Student: What is the target, and where does the binder sit on it?

Tutor: It is a bacterial methylated-DNA--[protein]-cysteine S-methyltransferase, a DNA repair protein, or possibly one domain of it. An antibody Fv covers a patch of helices and loops that mixes charged and hydrophobic side chains. Every structure and outcome here comes from computation, with no experimental measurement behind it.

Student: The target sequence is: MQKPYSERPITSFQKRVAEAVKKIPRGETRTYQDVAEMIGQPFACRAVGNALNKNRNPNVPCHRVIRSDGSLGGYGMGGAEQKRRRLKEEGVDI

The starting Fv, numbered sequentially along each chain, is: VH: QVQLQETGGGLVQPGGSMKISCVTSGFTFSGQRMSWVRQSPGKGLEWVAEIFGFLSFGTTYYAPSVKGRFTVSRDDSQNMVYLQMNNLRAEDTGIYYCAQINRGHPGMEYWGQGTTVTVSS VL: DIVLTQTPLTLPVSPGQRATISCRASQSVYYDDLELLNWYQQKPGQPPKLLVHAASNLDSGVPARFSGSGSGTDFTLTIHPVEPEDFATYYCQQQPSFPWTFGGGTKLEIK

Modelled complex:
Amino acid sequence: MQKPYSERPITSFQKRVAEAVKKIPRGETRTYQDVAEMIGQPFACRAVGNALNKNRNPNVPCHRVIRSDGSLGGYGMGGAEQKRRRLKEEGVDI
Amino acid sequence: QVQLQETGGGLVQPGGSMKISCVTSGFTFSGQRMSWVRQSPGKGLEWVAEIFGFLSFGTTYYAPSVKGRFTVSRDDSQNMVYLQMNNLRAEDTGIYYCAQINRGHPGMEYWGQGTTVTVSS
Amino acid sequence: DIVLTQTPLTLPVSPGQRATISCRASQSVYYDDLELLNWYQQKPGQPPKLLVHAASNLDSGVPARFSGSGSGTDFTLTIHPVEPEDFATYYCQQQPSFPWTFGGGTKLEIK
Repeated sequence: MQKPYSERPITSFQKRVAEAVKKIPRGETRTYQDVAEMIGQPFACRAVGNALNKNRNPNVPCHRVIRSDGSLGGYGMGGAEQKRRRLKEEGVDI
Repeated sequence: QVQLQETGGGLVQPGGSMKISCVTSGFTFSGQRMSWVRQSPGKGLEWVAEIFGFLSFGTTYYAPSVKGRFTVSRDDSQNMVYLQMNNLRAEDTGIYYCAQINRGHPGMEYWGQGTTVTVSS
Repeated sequence: DIVLTQTPLTLPVSPGQRATISCRASQSVYYDDLELLNWYQQKPGQPPKLLVHAASNLDSGVPARFSGSGSGTDFTLTIHPVEPEDFATYYCQQQPSFPWTFGGGTKLEIK
């Protein structure tokens, strides 16, 4: 499939990302690379990040996905400060 | 001093089953993804299966040629990766390598010496 | 599936000369700011050895006479100058999507 243009099956890609992220337990985090591995595209970290930043479904715990260096990255539902709060409420030490 | 060693190969009849193993040492195995790659004179190098680490929930992927017949699994406590091969065909004949991909860059960084699987009547 | 076509199949060269090996992909291997094309060397009786990852990055310990280049669908491995220990078979491999595939190989032979 043509990549990495945003018109290719982003709905299918976004769905796979969302389903992978839903598996992350409360109180745990995963990196964008971990999620990319879950969906079979282990080098697609930026595409995973873009998909999560577009997410507006509150049942997808996008706040649990962080960068490999431990920094938060983006969060489409209130920015990094909201992401930090949600992680803190779950007991993640950030 | 990273070491990968495959075992369990041998001769098997078409339609038979075989399980091969890869023992690893010299690196932290848990969390690392592992591949099986096979090689034959007629088909060259062919990626067979991939298993990811526990942080990716041990997700597995298979080449179309083996999907439904082969199962890759791991035992992190023993530093082992396995490949269960069922309903074997002549085209499955080859040298089977386990290989490790460094999470820091693409490419299969470390390879074992291989174990030979021969599927013949 | 991304098909990788290597040319030439066999490349006779003399030590000291330049060897150029081509790999062409049926689809772009550019993904997420990386050219996900790797190169391996294999000598008889040995497993493949990683030389170049992500098109142009030499793996640790690989001599500087090896270089990789290219983008999208067209990639090149260059060896200059060729040394006696470089006579081997070279494979390209893609990693944007499963199944990960290899090229058919290029055998570098002494001329």

The first step is light-chain Y30R. What does Tyr30 touch?

Tutor: It has no stable contact with the target. Predicted binding is essentially unchanged, so the starting design remains the parent, the best design so far. The arginine finds no partner either, though a few hydrogen bonds elsewhere disappear.

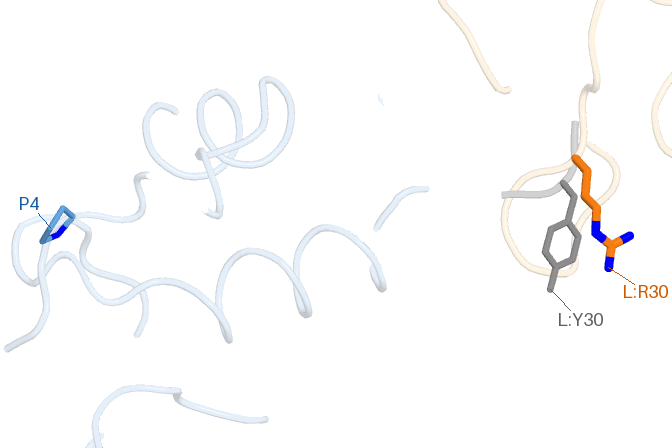
Light-chain Y30R near target Pro4, with the old side chain gray, the new one orange and target residues blue. Only one of the repeated predictions is pictured each time, with dashes for its possible hydrogen bonds; only those that persist from model to model count as bonds in the text.

Student: What about heavy-chain R103H together with light-chain D32L and L34F?

Tutor: Arg103 forms salt bridges with target Asp34 and Glu37, rests against target Gln33 and hydrogen-bonds to it through its own backbone. Asp32 lies against target Ala44 and Arg46 and hydrogen-bonds to the backbone from Cys45 to Ala47. Leu34 only grazes target Phe43. Computed binding goes down, and the parent stays. The variant cannot be placed reliably; removing charged partners is a plausible cause, but no single edit can be blamed.

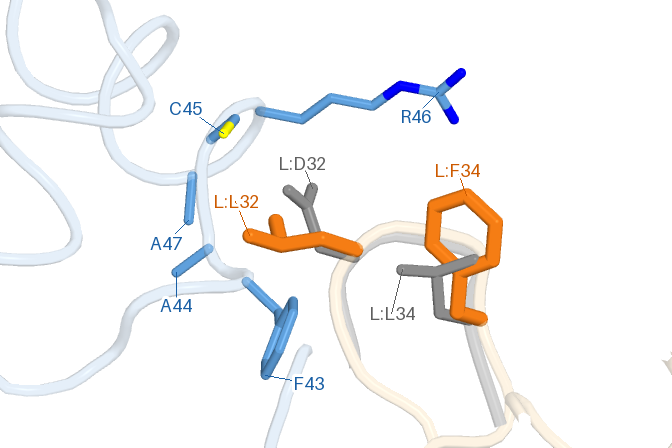
Light-chain D32L and L34F, laid onto the parent's pose, beside target Phe43 through Ala47.

Student: And heavy-chain L55F?

Tutor: Leu55 leans on target Arg30 and hydrogen-bonds to it through its own backbone. The variant scores level with the parent and is not kept. Phenylalanine makes the same contacts, so the ring seems to add nothing.

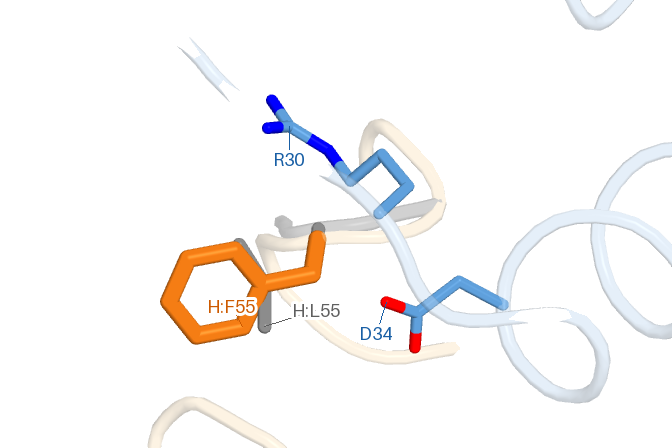
Heavy-chain L55F with target Arg30 and Asp34.

Student: What happens with heavy-chain R103F alone?

Tutor: This replaces the arginine that pairs with target Asp34 and Glu37 and touches Gln33. Predicted binding is weaker, and the edit is dropped. The model gives no trustworthy pose, but an uncharged ring probably suits this acidic patch poorly.

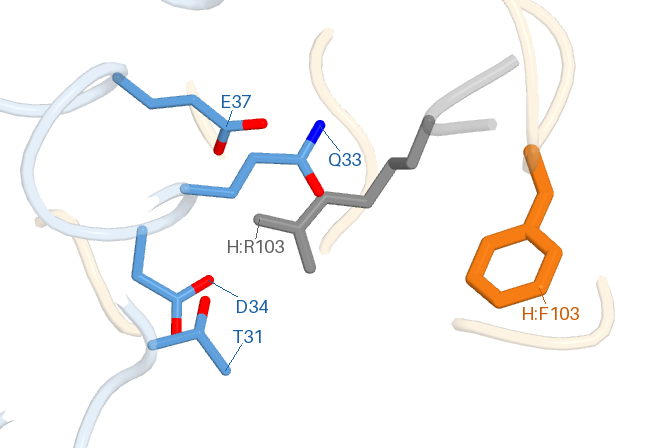
Heavy-chain R103F, laid onto the parent's pose, with target Gln33, Asp34 and Glu37.

Student: How does heavy-chain L55A fare?

Tutor: It trims the leucine lying against target Arg30. Computed binding holds steady, and so does the parent. Alanine loses the packing but keeps the backbone hydrogen bond, which suggests that side-chain bulk matters little here.

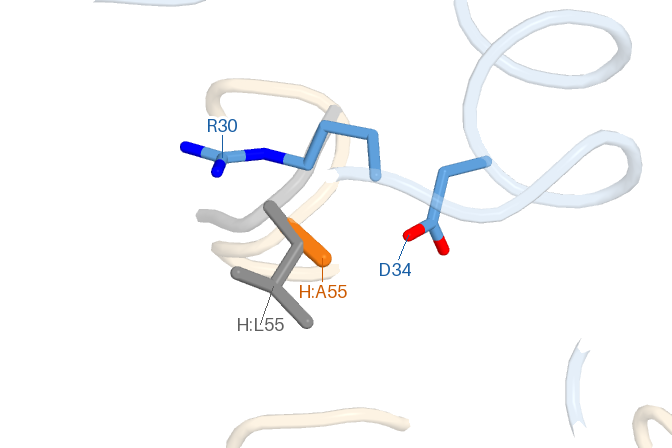
Heavy-chain L55A with target Arg30 and Asp34.

Student: Next is heavy-chain P106Y.

Tutor: Pro106 rests on target Phe43. The modelled interface improves, and this variant becomes the parent. Tyrosine covers both Pro42 and Phe43 and hydrogen-bonds to the Pro42 backbone, so a larger ring with a polar group appears to fit this loop well. Elsewhere, light-chain Asp32 trades hydrogen bonds to the target backbone for a salt bridge with Arg46, and light-chain Gln95 leaves Phe43.

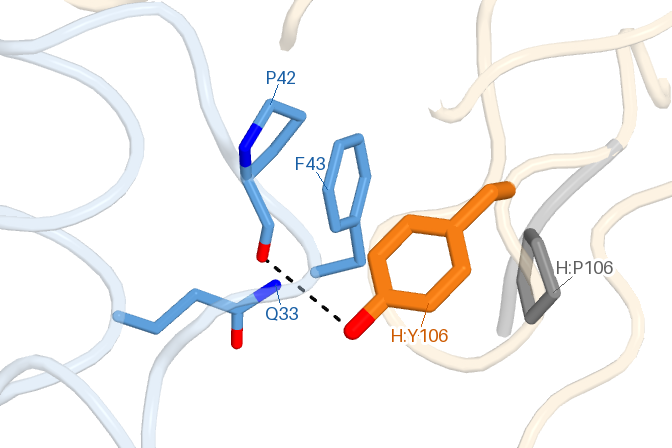
Heavy-chain P106Y with target Gln33, Pro42 and Phe43.

Student: What does light-chain P96A do?

Tutor: In the current parent, Pro96 also sits against target Phe43. Predicted binding is reduced, so proline stays. Alanine makes no lasting contact, and heavy-chain Arg103 stops packing against target Gln33. Light-chain Phe98 and Trp100 gain contacts with target Gly40 and Pro42, but apparently these cannot replace the proline's packing or its hold on the loop's shape.

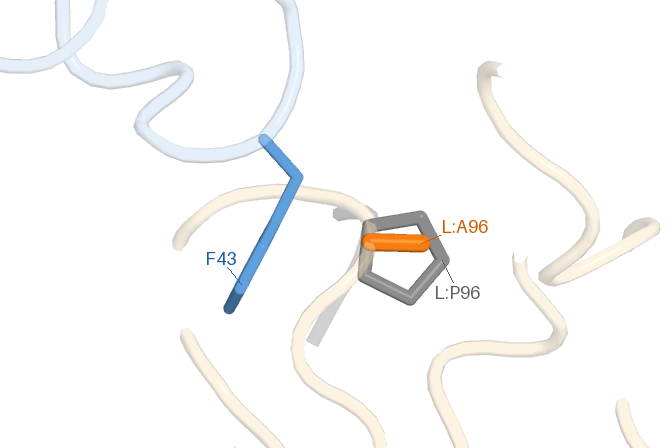
Light-chain P96A with target Phe43.

Student: And heavy-chain F52Y?

Tutor: Phe52 lies over target Glu37 and Pro42. Computed binding goes up, and the edit is carried forward. Tyrosine touches the same residues, while light-chain Gln95 returns to target Phe43. The hydroxyl shows no new hydrogen bond, so the contacts explain the gain only partly.

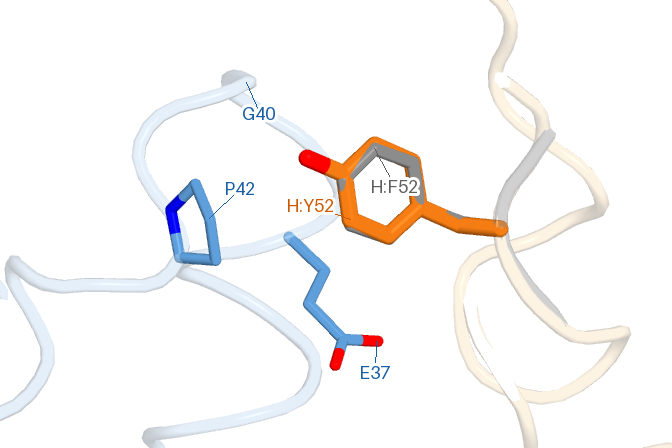
Heavy-chain F52Y with target Glu37, Gly40 and Pro42.

Student: What about light-chain P96N?

Tutor: The proline is still against target Phe43. This variant scores below the parent and is set aside. Asparagine only brushes the ring, and heavy-chain Arg103 again loses its packing on target Gln33, although light-chain Phe98 reaches target Gly40. A polar amide is probably a poorer neighbor for the aromatic ring.

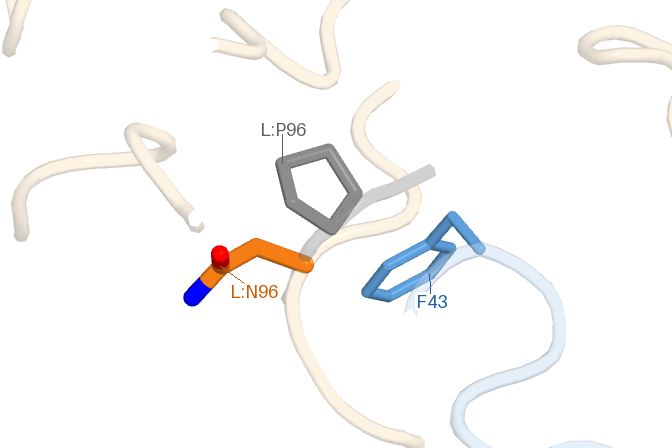
Light-chain P96N with target Phe43.

Student: Now take heavy-chain Q32S, F54E and L55S together.

Tutor: Gln32 and Phe54 have no persistent target contacts, while Leu55 has its packing and backbone hydrogen bond with target Arg30. Predicted binding is stronger, and all three edits enter the parent. Ser55 keeps the backbone bond and adds a hydrogen bond to target Asp34. Ser32 and Glu54 stay clear of the target, and light-chain Asp32 loses its salt bridge to Arg46. A hydroxyl beside the aspartate could offer what leucine, phenylalanine and alanine cannot, but this step does not isolate it.

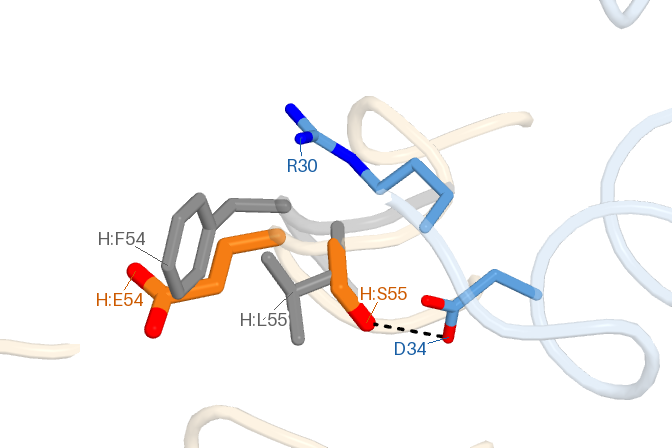
Heavy-chain L55S and F54E with target Arg30 and Asp34.

Student: How does light-chain P96N do on this parent?

Tutor: Pro96 again starts in contact with target Phe43. The modelled interface deteriorates, and the parent is retained. Asparagine has no regular contact, and that loss seems to outweigh a new hydrogen bond from heavy-chain Tyr61 to the target Glu37 backbone and light-chain Phe98 settling on target Gly40.

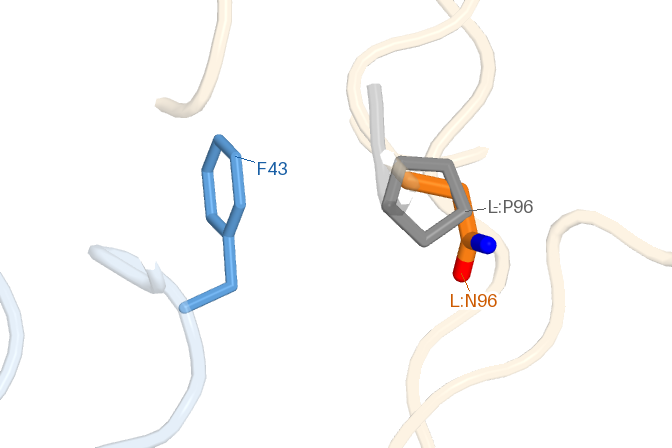
Light-chain P96N with target Phe43.

Student: And light-chain E35Q?

Tutor: Glu35 does not engage the target. Predicted binding is about the same, and the edit is not adopted. Glutamine makes no contact either, so the charge here appears to matter little.

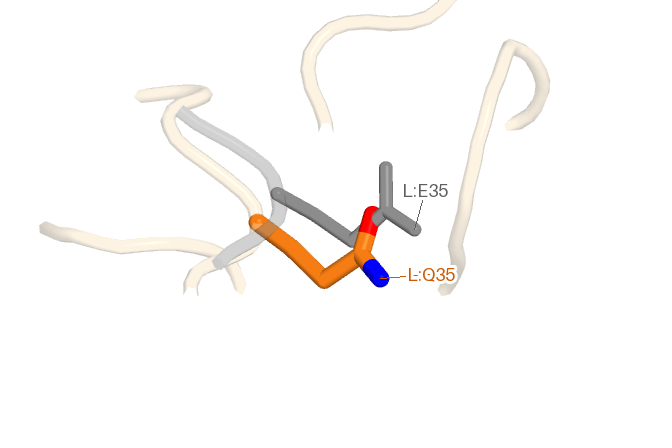
Light-chain E35Q, with no target residue near enough to show.

Student: What if heavy-chain G58Y and H105N are combined with light-chain P96N?

Tutor: Gly58 and His105 have no consistent target contact, and Pro96 rests on target Phe43. Predicted binding is improved, making this the new parent. Tyr58 and Asn96 stay off the target, and Asn105 just skims Phe43.

The larger shifts lie elsewhere in the heavy chain. Arg33 gains a salt bridge with target Glu37, Tyr61 hydrogen-bonds to that residue's backbone, and the Arg103 backbone bonds to target Gln33. Meanwhile Tyr52 leaves target Pro42, and Arg103 loses its Gln33 packing and its Asp34 salt bridge. Since P96N alone lowers computed binding, the heavy-chain edits may offset it or alter its setting by reshaping the loops. Neither can be credited individually.

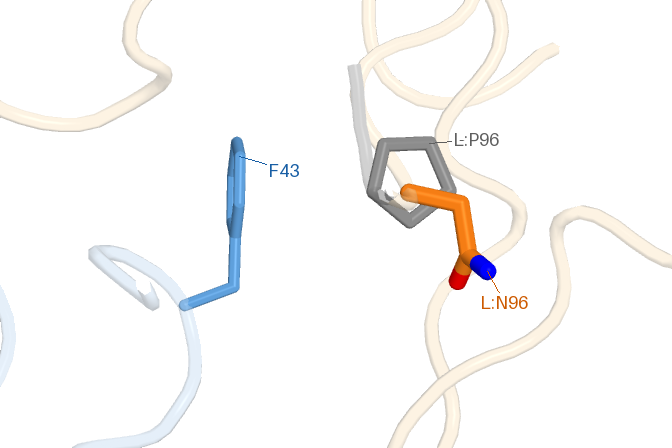
Light-chain P96N with target Phe43.

Student: What does heavy-chain F57L do?

Tutor: Phe57 nestles among target Lys23, Arg30 and Met38. Computed binding goes down sharply, and phenylalanine stays. Leucine still touches Lys23 and Met38 but misses Arg30, and heavy-chain Ser56 loses its hydrogen bond to the target Asp34 backbone. The broad ring probably spans these long side chains and steadies its own loop in a way leucine cannot.

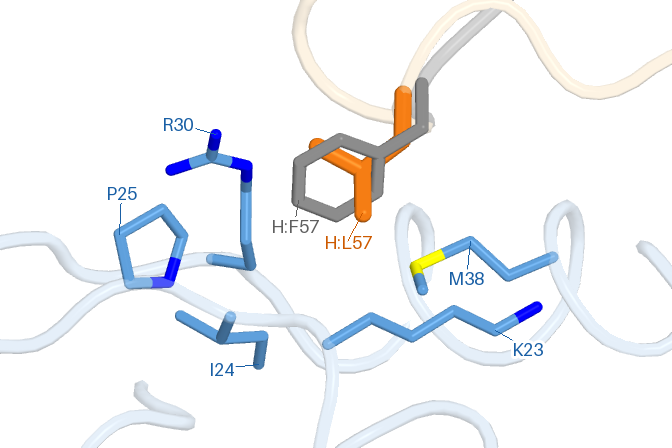
Heavy-chain F57L with target Lys23, Ile24, Pro25, Arg30 and Met38.

Student: And light-chain E35Q on the present parent?

Tutor: Glu35 still has no steady partner on the target. The variant scores roughly even with the parent, which is kept. Glutamine also stays out of contact, consistent with a position outside the interface.

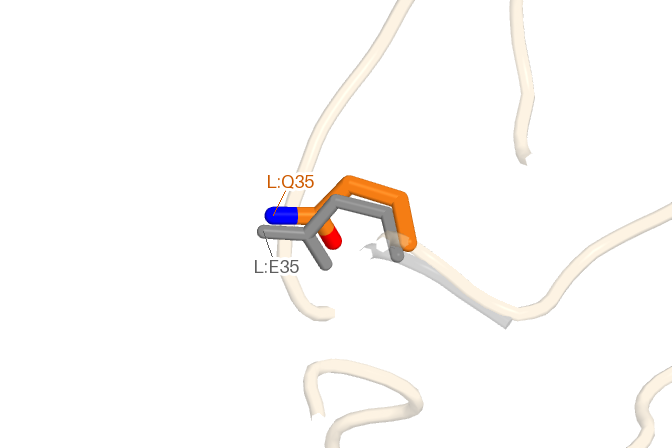
Light-chain E35Q, with no target residue within drawing distance.

Student: Which design is best overall?

Tutor: The one carrying heavy-chain Q32S, F52Y, F54E, L55S, G58Y, H105N and P106Y, plus light-chain P96N. Its predicted binding is far stronger than the starting design's, and its interface is modelled with confidence.

Its sequence is: VH: QVQLQETGGGLVQPGGSMKISCVTSGFTFSGSRMSWVRQSPGKGLEWVAEIYGESSFYTTYYAPSVKGRFTVSRDDSQNMVYLQMNNLRAEDTGIYYCAQINRGNYGMEYWGQGTTVTVSS VL: DIVLTQTPLTLPVSPGQRATISCRASQSVYYDDLELLNWYQQKPGQPPKLLVHAASNLDSGVPARFSGSGSGTDFTLTIHPVEPEDFATYYCQQQNSFPWTFGGGTKLEIK

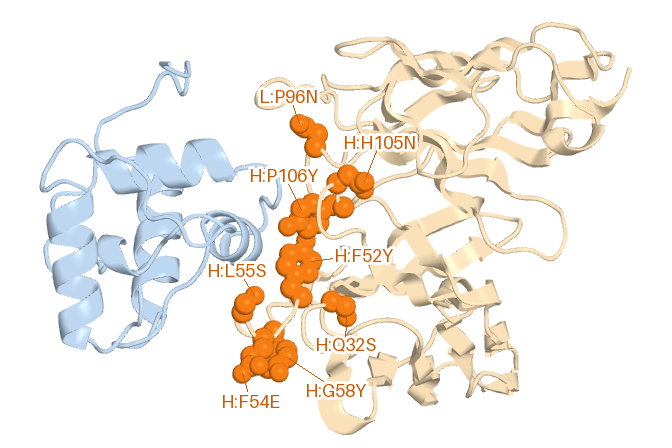
The final complex, with the target pale blue, the binder pale orange and side chains that differ from the start as orange spheres.

Student: So what does this target want from a binder?

Tutor: The predictions favor aromatic rings at its hydrophobic spots. Heavy-chain Phe57 fits among target Lys23, Arg30 and Met38. Heavy-chain Tyr106 covers target Pro42 and Phe43, and in the final model also hydrogen-bonds to Gln33 and Glu37. Tyrosine is preferred to phenylalanine at heavy-chain position 52, against target Glu37.

Around target Gln33, Asp34 and Glu37, they favor positive charges and hydrogen-bonding groups: heavy-chain Arg33, Ser55, Ser56, Tyr61 and Arg103. Light-chain Asp32 and Asp33 pair with target Arg46, while light-chain Tyr31, Leu36, Gln95, Phe98 and Trp100 line the target loop from Gly40 to Ala44. Many of these residues are never edited alone, so their roles rest mainly on modelled contacts.

The predictions argue against swapping the heavy-chain Phe57 ring for leucine, putting phenylalanine in place of heavy-chain Arg103, or replacing light-chain Pro96 with alanine or asparagine on its own. Extra bulk at heavy-chain position 55 and the charge changes at light-chain positions 30 and 35 bring no computed gain.